Designing a minibinder against a bacterial CBS domain protein

The target was a bacterial CBS domain-containing protein, possibly one domain of a larger chain. Its site combined a stretch of strand with neighbouring loops and one face of a helix.

Target sequence: MKVQHILNTKGTRVVTIPAHQSVRAALVLFVEHNIGSLVVVDENDRPIGLLSERNLIRAAVANEDLFSQPVDALMTQEMIIGAPDADIKAIAHTMTEKRTRHVLVMEDGQLAGIISIGDVVKAQRDRYQGEVYTLETMLLSQEA

Starting minibinder, 66 residues: MSKPEQIKEALRALGFRVEVEDQGAGERHIAVYVAYPDEPGLALQFRFSRRVPVEEIVEAVRRRAQ

Co-folded model of the target and the binder:
Amino acid sequence: MKVQHILNTKGTRVVTIPAHQSVRAALVLFVEHNIGSLVVVDENDRPIGLLSERNLIRAAVANEDLFSQPVDALMTQEMIIGAPDADIKAIAHTMTEKRTRHVLVMEDGQLAGIISIGDVVKAQRDRYQGEVYTLETMLLSQEA
Amino acid sequence: MSKPEQIKEALRALGFRVEVEDQGAGERHIAVYVAYPDEPGLALQFRFSRRVPVEEIVEAVRRRAQ
């Protein structure tokens, strides 16, 4: 199963935000798009980081002026980059090892999507349930 | 030798498969991409201020990419 399969199922829409924009602007985008993460881009629209609700919750503990701060001050700058043809098992393994919650999908230098650990888990669960259903059907029919 | 090239050479000497480039307007940041040799289509991206010394970038990548 490939990363592209998840993108085909969840969609390829990625909401971005310029690095200099405020945290308040980011929160508006989270609400408007009903999303929990944003890709932060530079002046050339290149992805440079990831901003999540989790990042903002953590930052709020220490930052009284949180809402006015630029998003690049709070973003995660260490990212996993995956191609659409990357294997989902490899992605899941890497996310576990690096304790990362998101993978940025890039194709030919272009932003193709974003996937979360939840997207990966759901895709693997749906695949396994399909396999169990097939095996159960074979057993109930006694064709095995 | 440029700062990106110094970082690339140092990390390759440690056995990493990496690409390193200046990033952003005015080249104020450095991006380091570390490939996974056994996982096609996967890489780690790190981003540093250009002010961070080469040796600190190399050590940070070494520690976090393993």
């Amino acid at each position: 199963m490939k990363v592209q399969h998840i993108l085909n199922t969840k969609g390829t829409r990625v909401v971005t935000i310029p690095a200099h924009q405020s945290v308040r602007a980011a929160l508006v985008l989270f609400v408007e798009h009903n999303i929990g993460s944003l890709v932060v881009v530079d002046e050339n629209d290149r992805p440079i980081g990831l901003l999540s609700e989790r990042n903002l919750i953590r930052a709020a503990v220490a930052n009284e002026d949180l809402f006015s701060q630029p998003v690049d001050a709070l973003m995660t700058q260490e990212m996993i980059i995956g191609a659409p043809d990357a294997d989902i098992k490899a992605i899941a393994h890497t996310m576990t090892e690096k304790r990362t919650r998101h993978v940025l999908v890039m194709e030919d230098g272009q932003l193709a999507g974003i996937i979360s650990i939840g997207d990966v888990v759901k895709a693997q669960r749906d695949r396994y349930q399909g396999e169990v259903y097939t095996l159960e059907t074979m057993l109930l029919s006694q064709e095995a | 030798m440029s700062k990106p090239e110094q970082i690339k050479e140092a990390l390759r000497a440690l056995g990493f498969r990496v690409e390193v480039e200046d990033q952003g307007a005015g080249e104020r940041h450095i991006a380091v991409y570390v490939a996974y040799p056994d996982e096609p289509g996967l890489a780690l991206q790190f981003r540093f201020s250009r002010r961070v010394p080469v040796e600190e970038i190399v050590e940070a990548v070494r520690r976090r990419a393993q």

In the starting model, the binder's third strand paired with the target's backbone at M79 and I81, while nearby side chains reached the target's helix at A90, I91, T94 and K98. Every structure and binding outcome described here was computed, not measured. A script chose the substitutions, and each trial was compared with the parent sequence, the best design up to that point. Substitutions always refer to the binder.

1. The Q45M mutation was predicted to boost affinity for the target. On the binder's third strand, glutamine had paired with the backbone of target M79 and rested on I81. Methionine kept both contacts and also packed against the target's I48 and M79, probably because a flexible nonpolar chain suited this greasy patch better than an amide. Q45M entered the parent sequence.

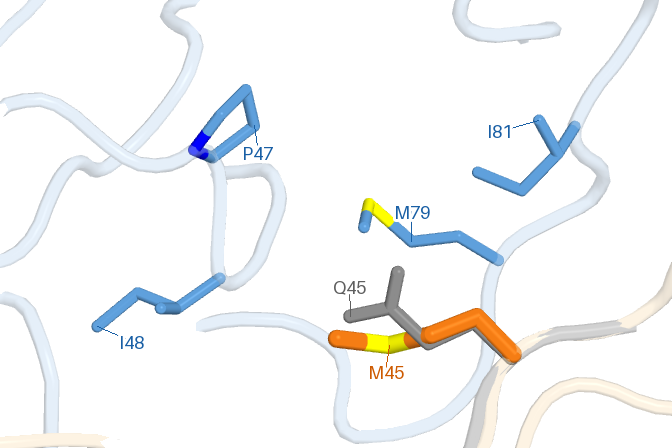
Q45M beside target I48, M79 and I81, with the old side chain gray, the new one orange and target residues blue. Dashes in these pictures mark polar contacts in a single prediction; the text follows the consensus of the predictions, so the two can differ.

2. With L42N/F46W, predicted affinity fell sharply. L42 had nestled against the target's A90 and I91, and F46 against its E78, but the variant could not be placed reliably. Either a polar group in a nonpolar spot or the bulky tryptophan could have been responsible.

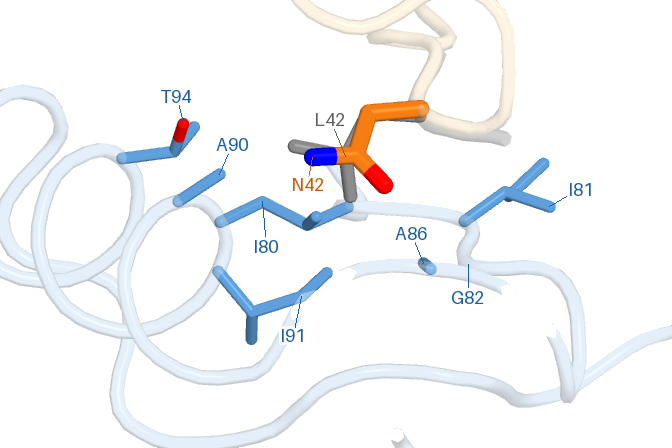
L42N with target A90, I91 and T94.

3. According to the structural model, Q23L left binding essentially unaffected. Glutamine, on the first strand, had leaned on target I48, whereas leucine only grazed target R46. Binder E27 replaced E21 as that arginine's salt-bridge partner, so contacts seemed to shuffle without net benefit. The parent sequence stayed.

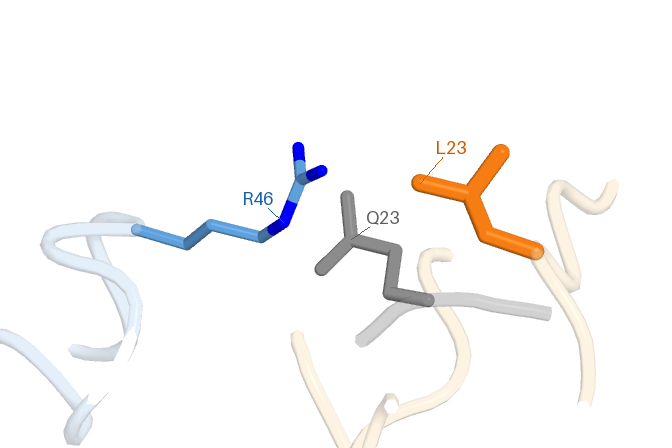
Q23L near target R46, with the old binder laid onto the new pose.

4. For Q23W/L42Q/R64Y, the predicted outcome was a loss of affinity. W23 covered the target's R46 and I48, and Q42 hydrogen-bonded to its T94 and A90 backbone. However, position 42 stopped packing against A90, and Y64, on the binder's second helix, gave up a salt bridge to target E78. The new contacts apparently did not repay these losses.

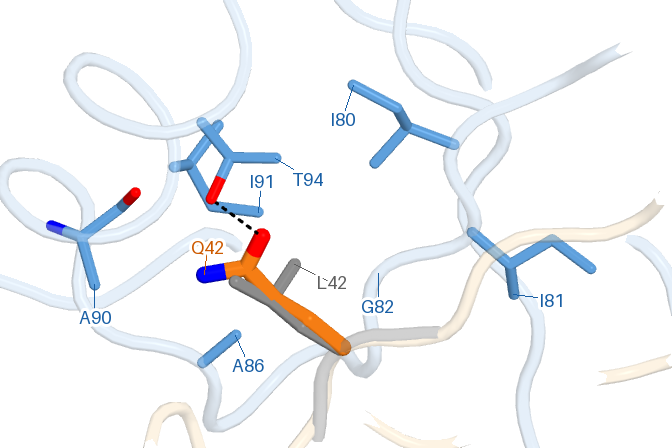
L42Q among target A90, I91 and T94.

5. With E39D/M45N/F46H, recognition of the target was expected to deteriorate badly. D39 still touched target A90, and H46 traded packing for a hydrogen bond to target E78. N45 kept the strand pairing but no longer reached target I48, while binder R47 lost its backbone bond to target Q77. Making this strand more polar plausibly loosened its fit.

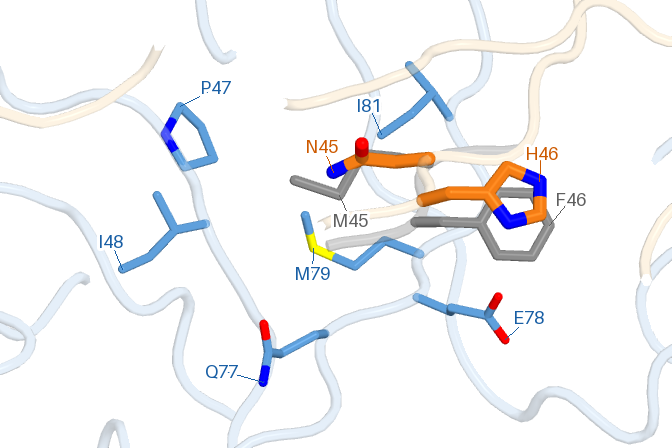
M45N and F46H facing target I48, E78, M79 and I81.

6. The L42Y/L44N/R64E mutations were predicted to compromise affinity severely. No dependable pose emerged. The two leucines had packed against the target's A90, I91, I80 and K98, and R64 had paired with its E78. Crowding, lost nonpolar contact and a reversed charge were all possible causes.

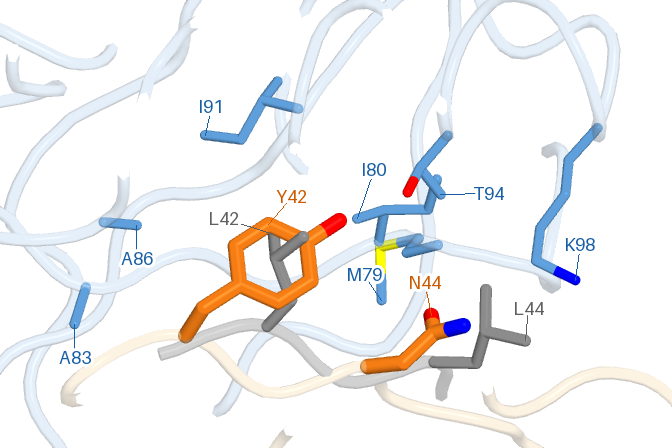
L42Y and L44N near target I80, I91, T94 and K98.

7. A65R on its own sent predicted affinity steeply down. The alanine, at the end of the second helix, had only brushed target K98, yet the variant had no convincing placement. A long, positive side chain may have repelled that lysine or disturbed the binder's own packing.

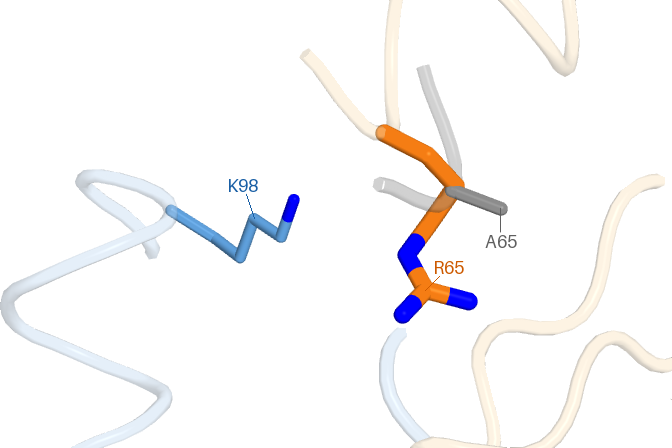
A65R beside target K98.

8. In the structural model, Q23I/Y36R increased binding. I23 kept the contact with target I48 and added one with R46. In a binder loop, R36 exchanged tyrosine's packing on target T94 for a salt bridge to E97, despite lying near the positive K98. Either change could have supplied the gain, and both were carried forward.

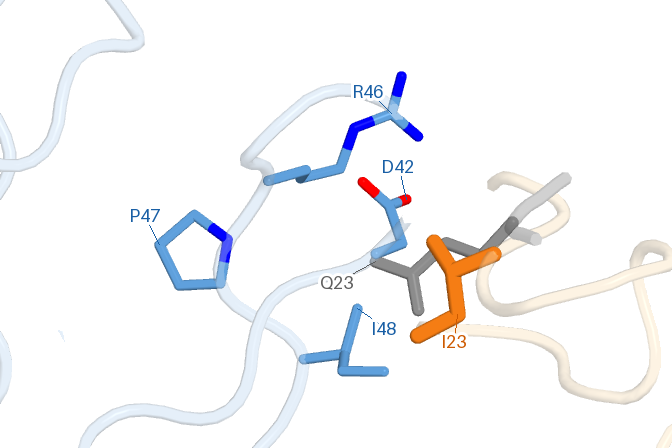
Q23I with target R46 and I48.

9. The predicted result of L42F/F46H/Q66D was a large loss of affinity. The variant found no reliable pose, leaving the cause open. Q66 had bonded to target K98 through its backbone, and F46 had packed against target E78. As in trial 6, a ring replaced L42, hinting at limited room beside target A90 and I91.

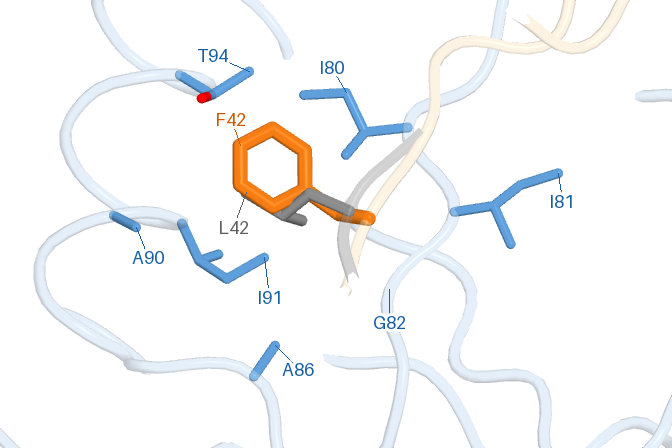
L42F against target A90, I91 and T94.

10. After E21Q/F46M/R47K, recognition was expected to continue much as before. Q21 dropped a salt bridge to target R46, and M46 made only glancing contact with target Q77 and E78. K47 lost arginine's hydrogen bonds to the target's I48, M75 and T76 backbone but preserved the pairing with Q77. Those side-chain contacts seemed dispensable here, though the parent sequence was retained.

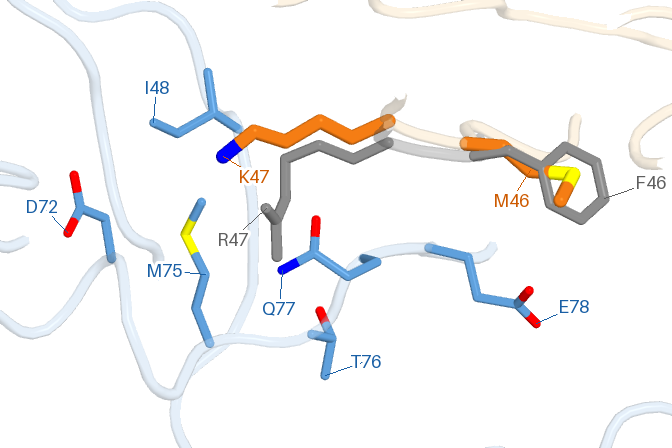
R47K and F46M near target M75, T76, Q77 and E78.

11. The H29Y/A35I/L44V mutations were predicted to raise affinity. On the second strand, Y29 packed against target M75, where histidine had made no lasting contact, while position 35 stayed out of the interface. V44 let go of target I80 but still met K98, and binder L42 gained contact with target T94. Isoleucine and valine also favor strands, which may have steadied the sheet. All three joined the parent sequence.

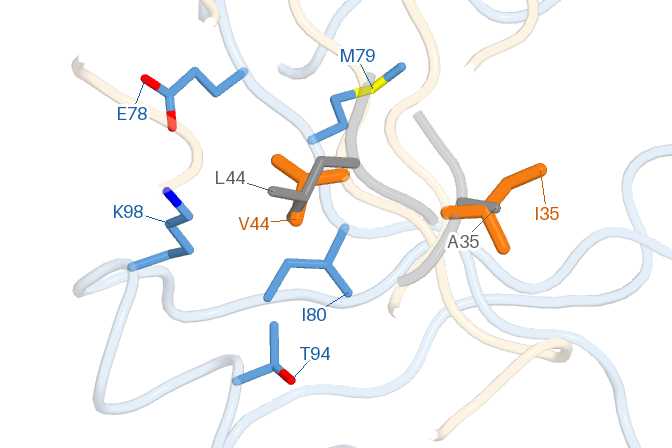
L44V and A35I, with target I80, T94 and K98.

12. With G24E/R36A, predicted affinity went down. E24 lost the backbone bond that glycine had made to target D42, and A36 could not bridge to target E97. Binder R28 also lost its salt bridge to target D72. Glycine's flexibility may have helped the loop settle against this acidic surface.

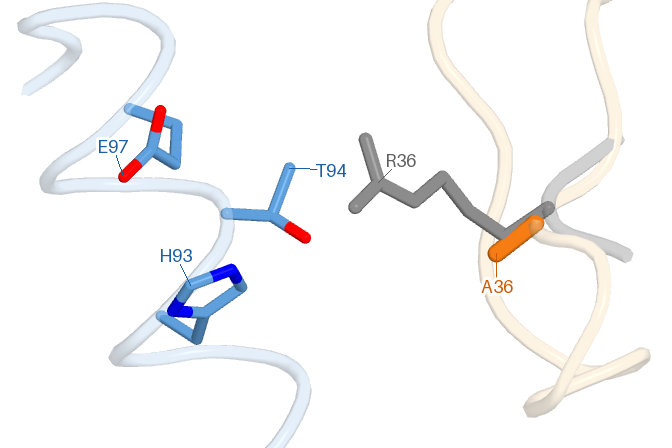
R36A opposite target H93, T94 and E97.

13. According to the model, A25E/R36M/V44I made little difference to binding. E25 traded a backbone bond to target E43 for packing, with like charges close together, and I44 met target K98 as valine had. M36 gave up the salt bridge to target E97, suggesting that it was not essential. None was adopted.

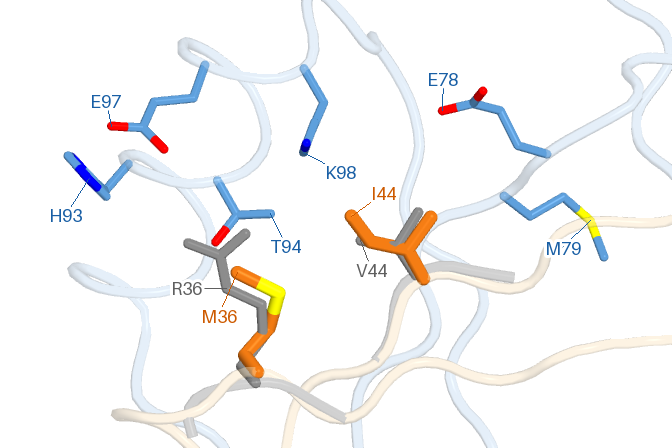
V44I and R36M near target T94, E97 and K98.

14. For L42R alone, the predicted outcome was a large drop in affinity. Arginine still packed against the target's A90 and I91 and even hydrogen-bonded to T94 and the A90 backbone, although binder E39 lost touch with A90. The likely cost was lodging a long, charged side chain in a largely nonpolar recess.

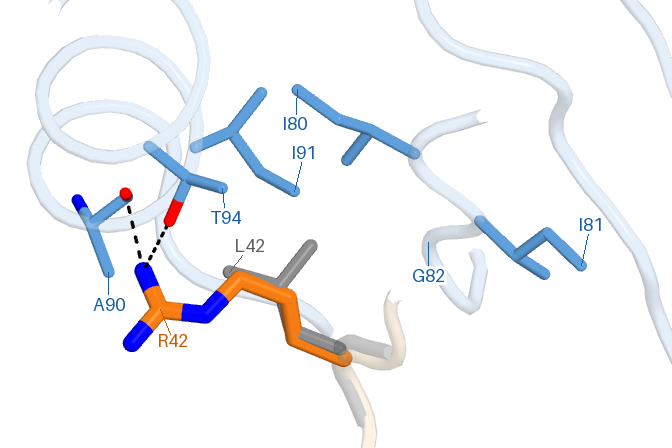
L42R among target A90, I91 and T94.

15. With F46K/R47Y, recognition was expected to deteriorate greatly. K46 no longer packed against target E78. Y47 kept the pairing with target Q77 but lacked arginine's other hydrogen bonds, and binder Y29 came off target M75. Since trial 10 had tolerated losing those bonds, the charge at 46 or the ring at 47 seemed likelier causes.

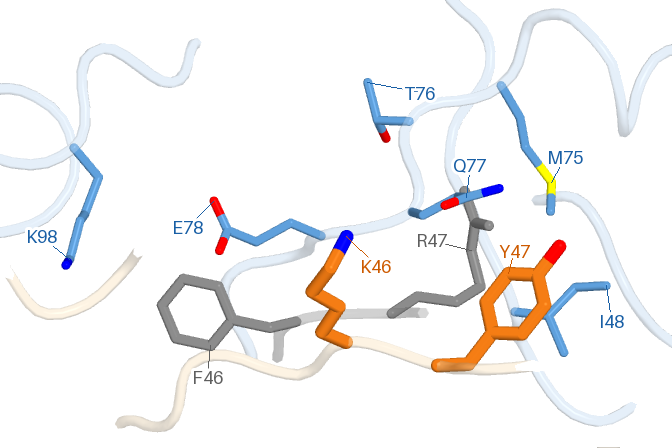
F46K and R47Y beside target M75, Q77, E78 and K98.

16. The M45S/Q66M mutations were predicted to weaken affinity. Serine preserved the strand pairing and touched target I81, but no longer packed against I48 or M79. Position 66 remained peripheral, so the shorter side chain at 45 was the more plausible cause, in line with trial 1.

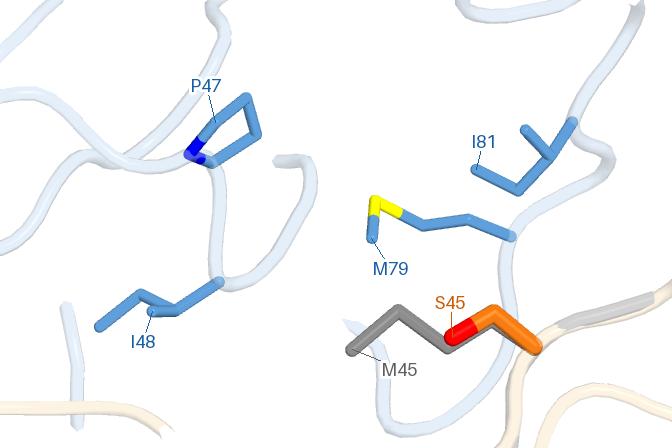
M45S facing target I48, M79 and I81.

17. With A25E/L42I/F46Y, predicted affinity went up. I42 kept leucine's contacts with the target's A90, I91 and T94. Y46 still lay against target E78 and added a hydrogen bond to K98. E25 hydrogen-bonded to target H20 and packed against D42 and E43, despite their matching charge. The credit could not be divided, and all three entered the parent sequence.

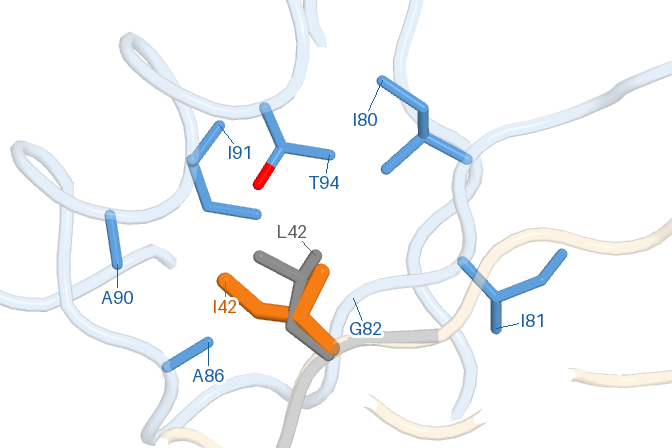
L42I against target A90, I91 and T94.

18. In the model, E21D/Y29K/Y33S decreased binding sharply. D21 gained a salt bridge to target R46, but K29 lost tyrosine's packing on target M75 and hydrogen bond to D72, and S33 lost a faint contact with target I81. Backbone bonds from binder D22, G24 and E25 also vanished, suggesting that the tyrosines had helped position that loop.

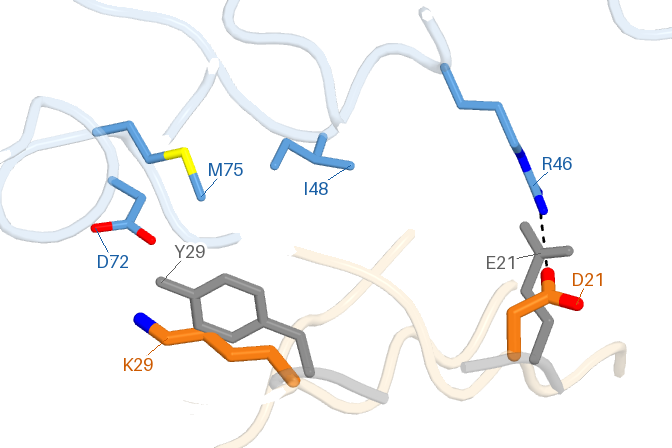
Y29K and E21D with target R46, D72 and M75.

19. The predicted outcome of I23N/R28K/R36T was a loss of affinity. K28 preserved the salt bridge to target D72, and T36 shed only light contacts with the target's helix. N23 left target I48 to hydrogen-bond with R46, and the backbone bonds from binder D22, G24 and E25 disappeared again. Isoleucine may have anchored that stretch better.

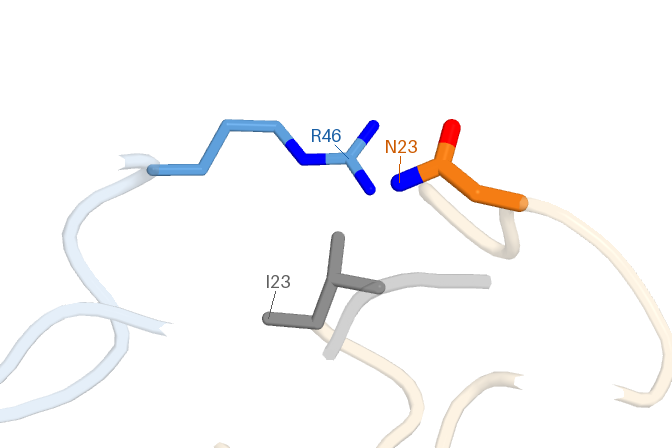
I23N near target R46, with the old binder laid onto the new pose.

The best design came from trial 17 and combined Q23I/A25E/H29Y/A35I/Y36R/L42I/L44V/Q45M/F46Y. It was predicted to bind far better than the starting design, with a confidently modelled interface.

Final sequence: MSKPEQIKEALRALGFRVEVEDIGEGERYIAVYVIRPDEPGIAVMYRFSRRVPVEEIVEAVRRRAQ

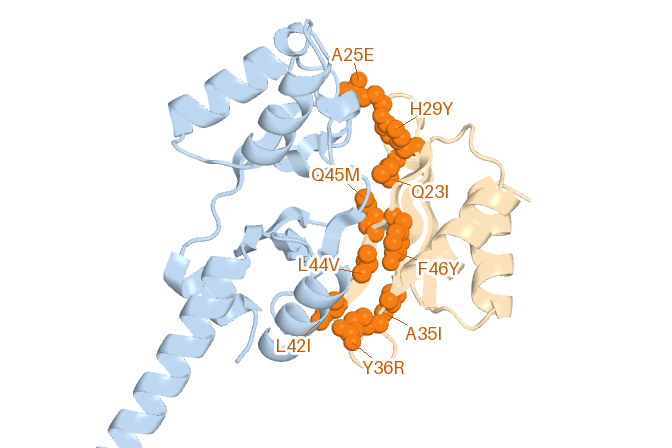
The final complex, with the target pale blue, the binder pale orange and side chains that differ from the start as orange spheres.

The predictions favored a binder strand paired with the target's backbone around Q77, M79 and I81, supported by well-fitted nonpolar side chains. Binder position 45 did best with methionine spanning target I48, M79 and I81. Position 42 suited leucine or isoleucine against target A90, I91 and T94, and position 44 accepted valine or isoleucine. Position 46 suited phenylalanine or tyrosine beside target E78, with methionine tolerated.

Around that core, the best model placed I23 on target I48 and Y29 on M75, and kept G24 in a loop bonded to target D42 and E43. Binder R28 and R64 paired with target D72 and E78, though none of these outer contacts was tested alone. The clearest things to avoid were arginine at 42 or 65. Designs with polar or aromatic residues at 42, or short polar ones at 45, also fared worse, albeit alongside other substitutions. Overall, the predictions favored preserving nonpolar packing over trading it for extra hydrogen bonds.